# Designing a minibinder against a CarD family transcriptional regulator

Target, a CarD family transcriptional regulator: MYKIGESVMYPKEGACSVNDIVTKKINHEMQKYYELSVIFNSNLKISIPVLNADRIGIRPVMDGNDVDNFIQSINKTDGVWIFDRKERLKLYQDKFHSGDVFEIVKLIKMLMIQDSSKQLCSTDKEFLNKAQKFALSELAAAQCKSYTMVLEEMKKHILNSKNTN

Starting binder: SHEELVDALHQRFPGYAIRSRPPSPAGAADTPRVRREMRRMLARLRREGRKAPPEPIEIPYASDELAREVAAEVRRL

Folding the sequences together gives this model.
Amino acid sequence: MYKIGESVMYPKEGACSVNDIVTKKINHEMQKYYELSVIFNSNLKISIPVLNADRIGIRPVMDGNDVDNFIQSINKTDGVWIFDRKERLKLYQDKFHSGDVFEIVKLIKMLMIQDSSKQLCSTDKEFLNKAQKFALSELAAAQCKSYTMVLEEMKKHILNSKNTN
Amino acid sequence: SHEELVDALHQRFPGYAIRSRPPSPAGAADTPRVRREMRRMLARLRREGRKAPPEPIEIPYASDELAREVAAEVRRL
């Protein structure tokens, strides 16, 4: 059971903070609910039954070893643009559905590099925004940093080292 | 109230996660847009009632009177 003040990952939505655990009388039984807020926008609140958290797919945020591995994986990926639009959109769907932030961040790198030299079309930009919120909010939660700070640090990291061979 | 609507949703559809969208700059209201969003939410619940998929049910903040009206409709689903 997650504790108040702990961060968790919500599938497709991103990192959330457990603001409260409330007990309510629902259907004649006392039931517990997590009250979550989304870290990239604390005004977005999610109320979820504690007993359904596993079925919904709530998981812990990555730990410090995972953060180091995550940063190293970004450095190792080349970020080469995929020109075929159909291939790109299929990868967006497949990788985002998987929820694997290590795979999603590879697409983020590719998209940020392309966006820095040419304007992304709206579909690619929409995915970049969605993928950033999901994957980088987890990094922010794991590092106890604001989402805005991590987003700016990641942009600098990727764009200042975009020629990794 | 908004809390009453959230409680009614958990009572009637206990498997769902519920995401509350922040109020507009004008605050909680009873507008055609808010009513349309409430109708879309109710239509989804009618369609998916047994499944309770992982995606949250998204609800806007509304005036207390509208939130109570929608809560009553949720209880009737």
């Amino acid at each position: 059971m997650y504790k108040i003040g702990e961060s968790v990952m919500y599938p497709k939505e991103g990192a959330c903070s457990v603001n409260d655990i409330v007990t309510k009388k629902i259907n004649h039984e006392m039931q517990k609910y997590y009250e979550l807020s989304v870290i990239f926008n604390s005004n977005l609140k999610i109320s979820i039954p504690v007993l359904n958290a596993d079925r919904i797919g709530i998981r812990p945020v990555m730990d410090g070893n995972d953060v180091d591995n995550f940063i190293q994986s970004i450095n190792k990926t080349d970020g080469v643009w995929i020109f075929d639009r159909k291939e790109r959109l299929k990868l967006y769907q497949d990788k985002f559905h998987s929820g694997d932030v290590f795979e999603i961040v590879k697409l983020i790198k590719m998209l940020m590099i392309q966006d820095s030299s040419k304007q992304l079309c709206s579909t690619d930009k929409e995915f970049l925004n969605k993928a950033q919120k999901f994957a980088l909010s987890e990094l922010a939660a794991a590092q106890c940093k604001s989402y805005t700070m991590v987003l700016e640090e990641m942009k600098k990291h990727i764009l200042n080292s975009k020629n990794t061979n | 109230s908004h809390e009453e609507l959230v409680d009614a949703l958990h009572q009637r559809f206990p498997g769902y996660a519920i995401r509350s969208r922040p109020p507009s700059p004008a605050g909680a209201a009873d507008t055609p847009r808010v009513r349309r969003e409430m109708r879309r939410m109710l239509a989804r619940l009618r369609r998916e009632g047994r499944k309770a998929p992982p995606e949250p049910i998204e609800i806007p903040y509304a005036s207390d009177e509208l939130a109570r009206e929608v809560a009553a409709e949720v209880r009737r689903l």

All structures here were modeled, so every effect on binding is a prediction rather than a measurement.

## 1. P22->R

The predicted interface with P22->R was better than that of the starting binder. Proline in this loop had only rested against target N43. Arginine kept that contact and added a backbone hydrogen bond to N43, probably because it has the amide hydrogen that proline lacks. This mutant became the reference for further replacements.

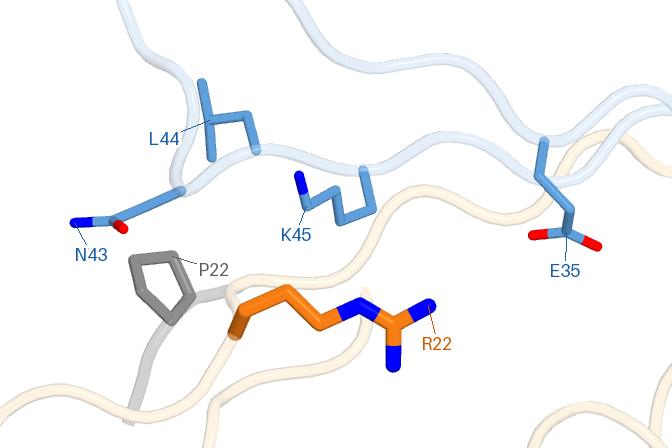
P22->R beside target N43, L44 and K45, with the old side chain gray, the new one orange and target residues blue. Each close-up shows one of several predicted models, with close polar atoms joined by dashes; the text goes by what most predictions agree on, which may be fewer bonds.

## 2. I18->T and P56->W

Together, I18->T and P56->W weakened predicted binding. Strand position 18 kept its backbone bond to target S47, and the loop tryptophan reached target E13 as well as Y10. Binder H10, however, lost its hold on S47 and bonded to target K24. Either replacement could have been responsible, and both were dropped.

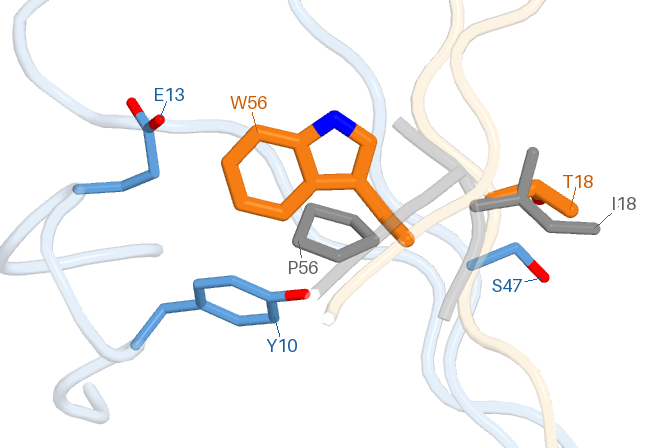
I18->T and P56->W with target Y10, E13 and S47.

## 3. P54->L

Placed in the reference, P54->L shifted predicted binding favorably and was kept. The loop proline had grazed target Y10, R55 and I56, while leucine grazed only R55. Binder G15 gained a backbone hydrogen bond to target N52, but G15 and A52 both lost theirs to R55. These contacts did not clearly explain the gain.

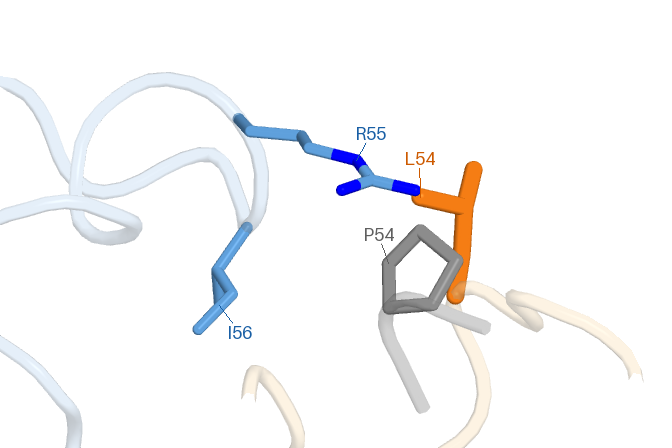
P54->L near target R55 and I56.

## 4. R19->N

With R19->N, recognition of the target was expected to continue about unaltered. The strand arginine had lain against target Y10, E13, L44 and I46, forming a salt bridge with E13. Asparagine touched and hydrogen-bonded to Y10 alone, but binder R21 took over the salt bridge, perhaps compensating. The reference stood.

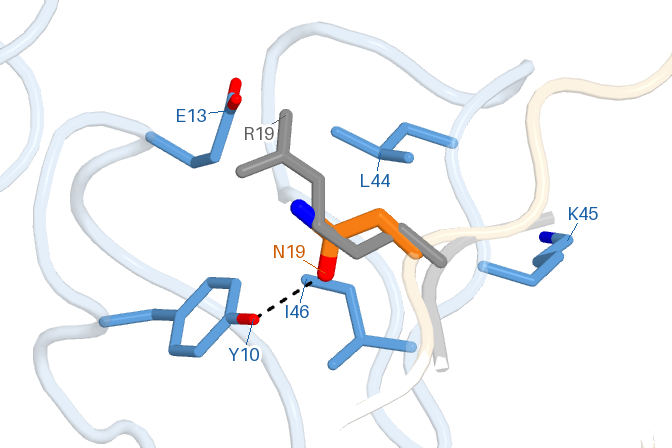
R19->N among target Y10, E13, L44, K45 and I46.

## 5. D7->S and I18->E

Carrying D7->S and I18->E, the binder was predicted to attach far less firmly. Serine in the first helix gave up the salt bridge to target K24. Glutamate kept the backbone bond to target S47, though binder H10 lost contact with that residue. The pair was discarded, with the two effects unresolved.

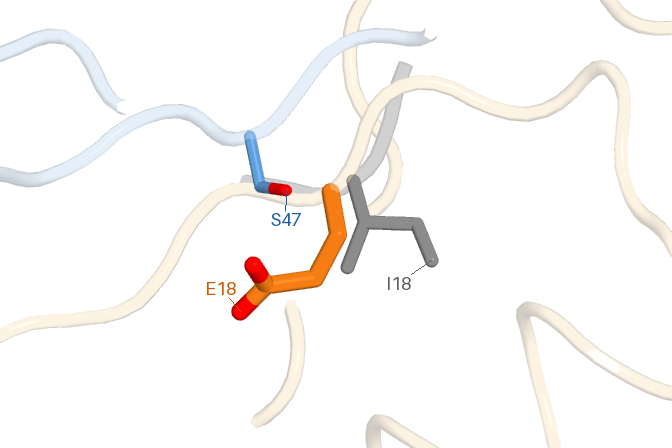
I18->E beside target S47.

## 6. R22->P and L54->G

When R22->P and L54->G were modeled, the complex was destabilized. Proline lay against target N43 and L44 but forfeited the backbone bond to N43. Glycine made no lasting contact, and binder G15 lost its bond to target N52. Both positions had improved earlier, so both may have contributed. Neither replacement was kept.

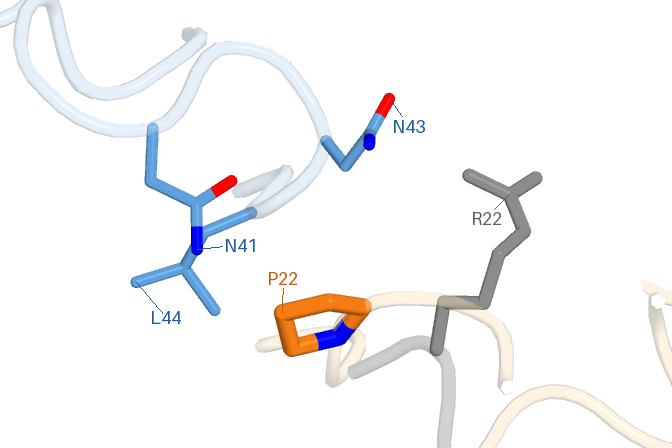
R22->P near target N41, N43 and L44.

## 7. Y61->L

The predicted interface with Y61->L was worse than the reference's, so tyrosine stayed. This loop residue had only brushed target K45, and leucine made no persistent contact. So faint a loss explained little, although the aromatic ring may have supported the binder's own fold.

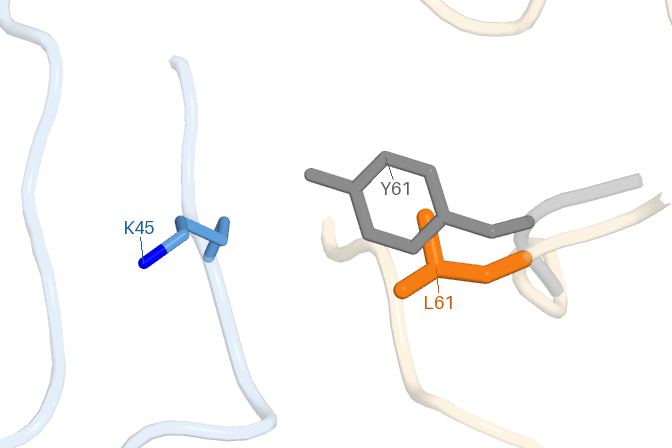
Y61->L near target K45.

## 8. A52->Y and L54->Q

A52->Y with L54->Q weakened predicted binding and was set aside. Both original loop residues had lightly touched target R55. Glutamine still did, while the larger tyrosine found no stable partner. The contacts left the cause unclear.

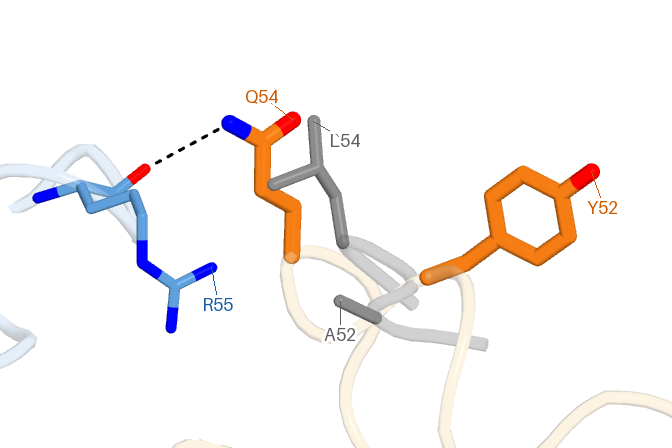
A52->Y and L54->Q near target R55.

## 9. G15->M and R19->V

Introduced into the reference, G15->M and R19->V moved predicted binding in a favorable direction. Methionine kept the loop's backbone bond to target N52 and added packing against L51 and N52. Valine gave up the E13 salt bridge and touched only target I46, a nonpolar match for a residue well suited to strands. Hydrophobic contact plausibly helped, though neither replacement was tested alone. Both were carried forward.

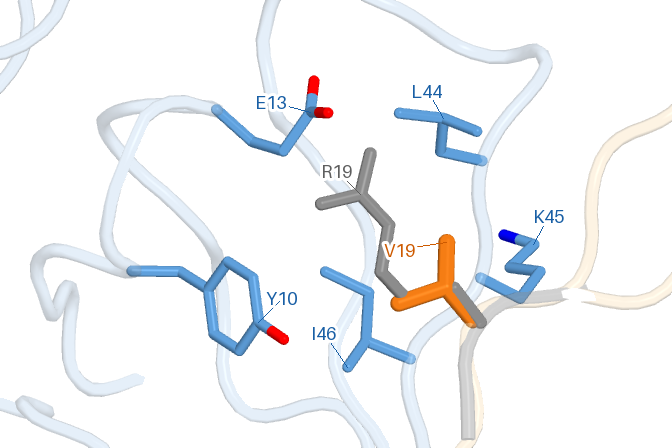
R19->V among target Y10, E13, L44, K45 and I46.

## 10. R22->A and P56->L

With R22->A and P56->L, recognition was expected to deteriorate. Alanine preserved the backbone bond to target N43 but lost the packing there, hinting that arginine's long side chain mattered too. Position 56 still just skimmed target Y10, while binder L54 lost its packing on target R55 and I56. The reference was retained.

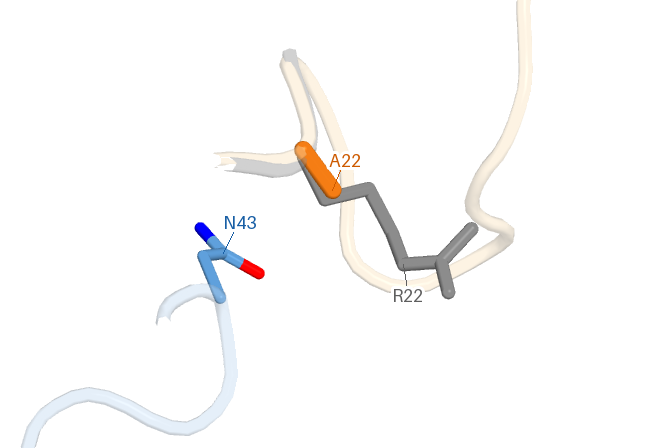
R22->A beside target N43.

## 11. P14->V and A17->L

Bearing P14->V and A17->L, the binder was predicted to hold far less firmly, and could not be placed reliably on the target. P14 had rested on target I26 and made a backbone bond to Y33. A17 had sat close to target Y10, S47, I48, P49 and I56, so leucine may have been too bulky, though that could only be a guess. Both were rejected.

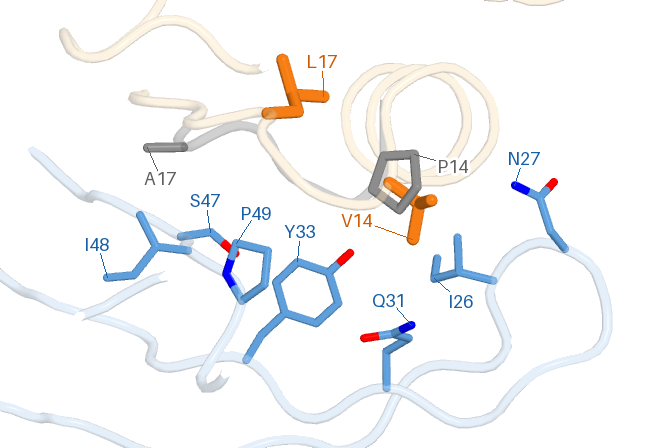
P14->V and A17->L with target I26, Y33, S47, I48 and P49.

## 12. I18->Y and S20->L

Modeling I18->Y with S20->L gave a greatly destabilized complex, and the pair was dropped. Both strand positions kept their backbone bonds, to target S47 and K45 respectively, and only binder R22's packing on target N43 disappeared. That hardly explained so large a decline, but the bigger side chains may have strained the paired strands.

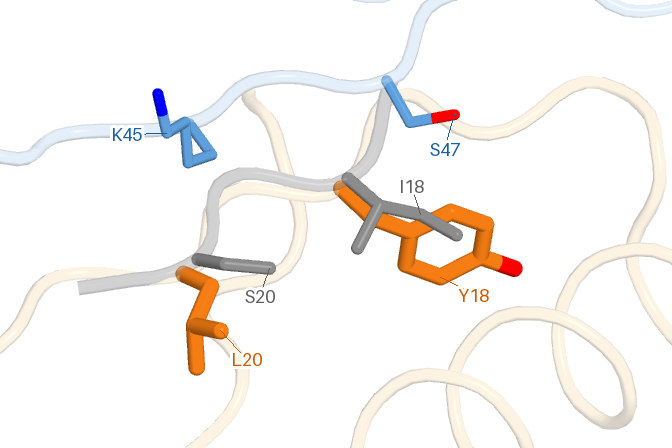
I18->Y and S20->L opposite target S47 and K45.

## 13. D7->N

The predicted interface with D7->N was about equal to the reference's. The salt bridge to target K24 became a hydrogen bond, and binder H10 switched from packing against K24 to bonding with it. A neutral polar partner apparently sufficed for this lysine. The reference kept D7.

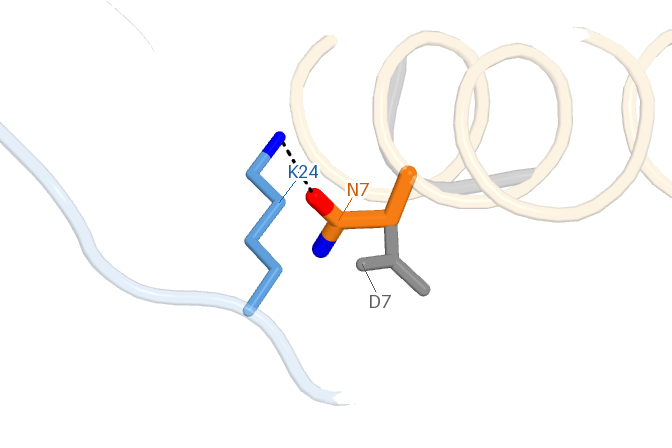
D7->N facing target K24.

## 14. Q11->I and V19->I

Q11->I with V19->I left predicted binding essentially unchanged and was not adopted. In the helix, position 11 traded a hydrogen bond to the backbone of target K25 for packing on I26, while binder P14 lost its contacts with target I26 and Y33. Isoleucine at 19 met target I46 as valine had, consistent with their similar chemistry.

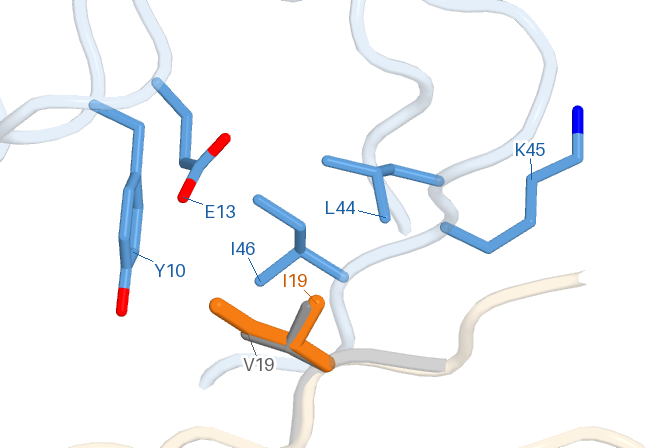
V19->I among target Y10, E13, L44, K45 and I46.

## 15. P14->A

Placed in the reference, P14->A left predicted binding about where it was. Alanine preserved both the packing on target I26 and the backbone bond to Y33, so the proline ring seemed dispensable. This cast more suspicion on A17->L in mutant 11, although valine at 14 was never tested alone. P14 stayed.

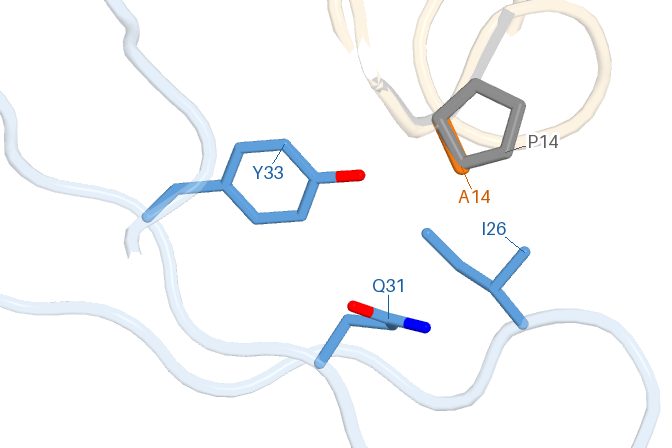
P14->A near target I26, Q31 and Y33.

## 16. I18->E

With I18->E alone, recognition was expected to deteriorate sharply. The backbone bond to target S47 survived, binder H10 gained a bond to target K24, and binder L54 lost contact with target I56. These shifts explained little, but glutamate's charge and lower strand propensity may have unsettled the binder. This replacement could account for much of mutant 5's decline, and I18 was retained.

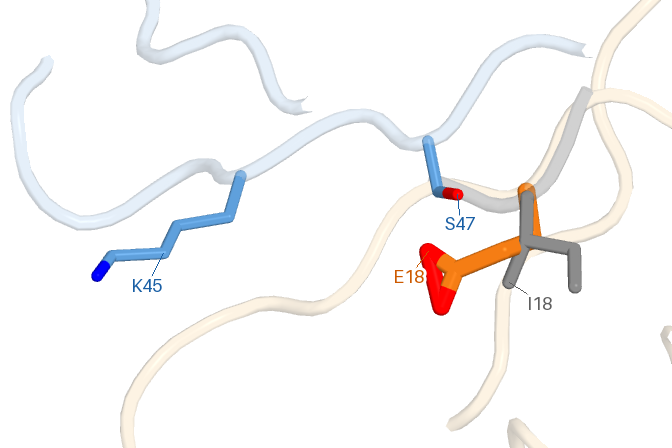
I18->E beside target K45 and S47.

## 17. M15->F and Y16->E

Carrying M15->F and Y16->E, the binder was predicted to attach less firmly. Phenylalanine kept the backbone bond to target N52 but lost the packing on L51 and N52, perhaps because a rigid ring fitted less readily than methionine. Position 16 still only grazed target S47 and P49, and binder H10 lost its bond to S47. Neither replacement was isolated or kept.

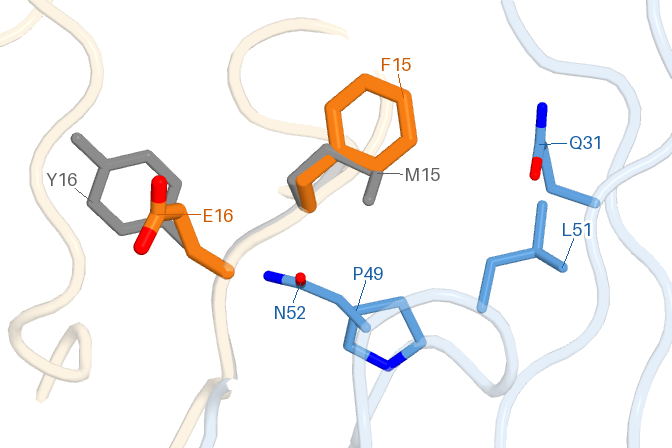
M15->F and Y16->E with target Q31, P49, L51 and N52.

## The overall best design

Mutant 9 finished best, carrying G15->M, R19->V, P22->R and P54->L. Its predicted binding was far better than the starting binder's, and its interface was modeled with confidence.

Final sequence: SHEELVDALHQRFPMYAIVSRRPSPAGAADTPRVRREMRRMLARLRREGRKAPLEPIEIPYASDELAREVAAEVRRL

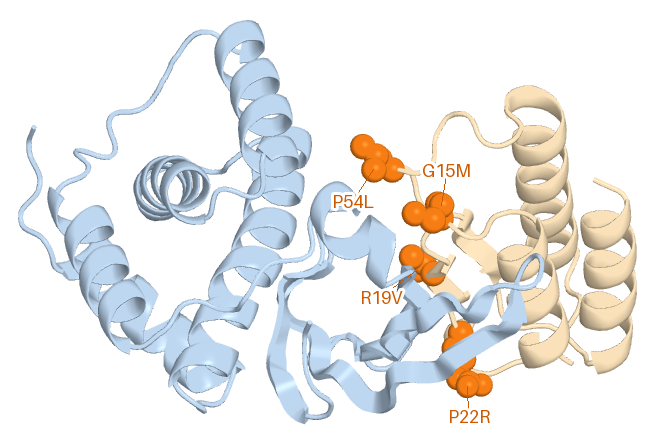
The final complex, with the target pale blue, the binder pale orange and side chains that differ from the start as orange spheres.

## What this target wants from a binder

The predictions favored extending the target's sheet, with backbone bonds from binder I18, S20 and R22 to target S47, K45 and N43. They favored isoleucine at 18, a branched nonpolar residue at 19 against target I46, and arginine over proline at 22.

Around that strand, the best models had flexible M15 against target L51 and N52, and L54 against target R55 and I56. Binder H10 met target K24, Y33 and S47, although it was never varied. Aspartate or asparagine served at 7, and proline or alanine at 14.

The clearest things to avoid were glutamate at 18 and, less severely, leucine in place of Y61. Bulkier residues at 17, 18 and 20 also looked risky, though they were tested only in paired replacements. Intact backbone bonds alone did not guarantee good predicted binding.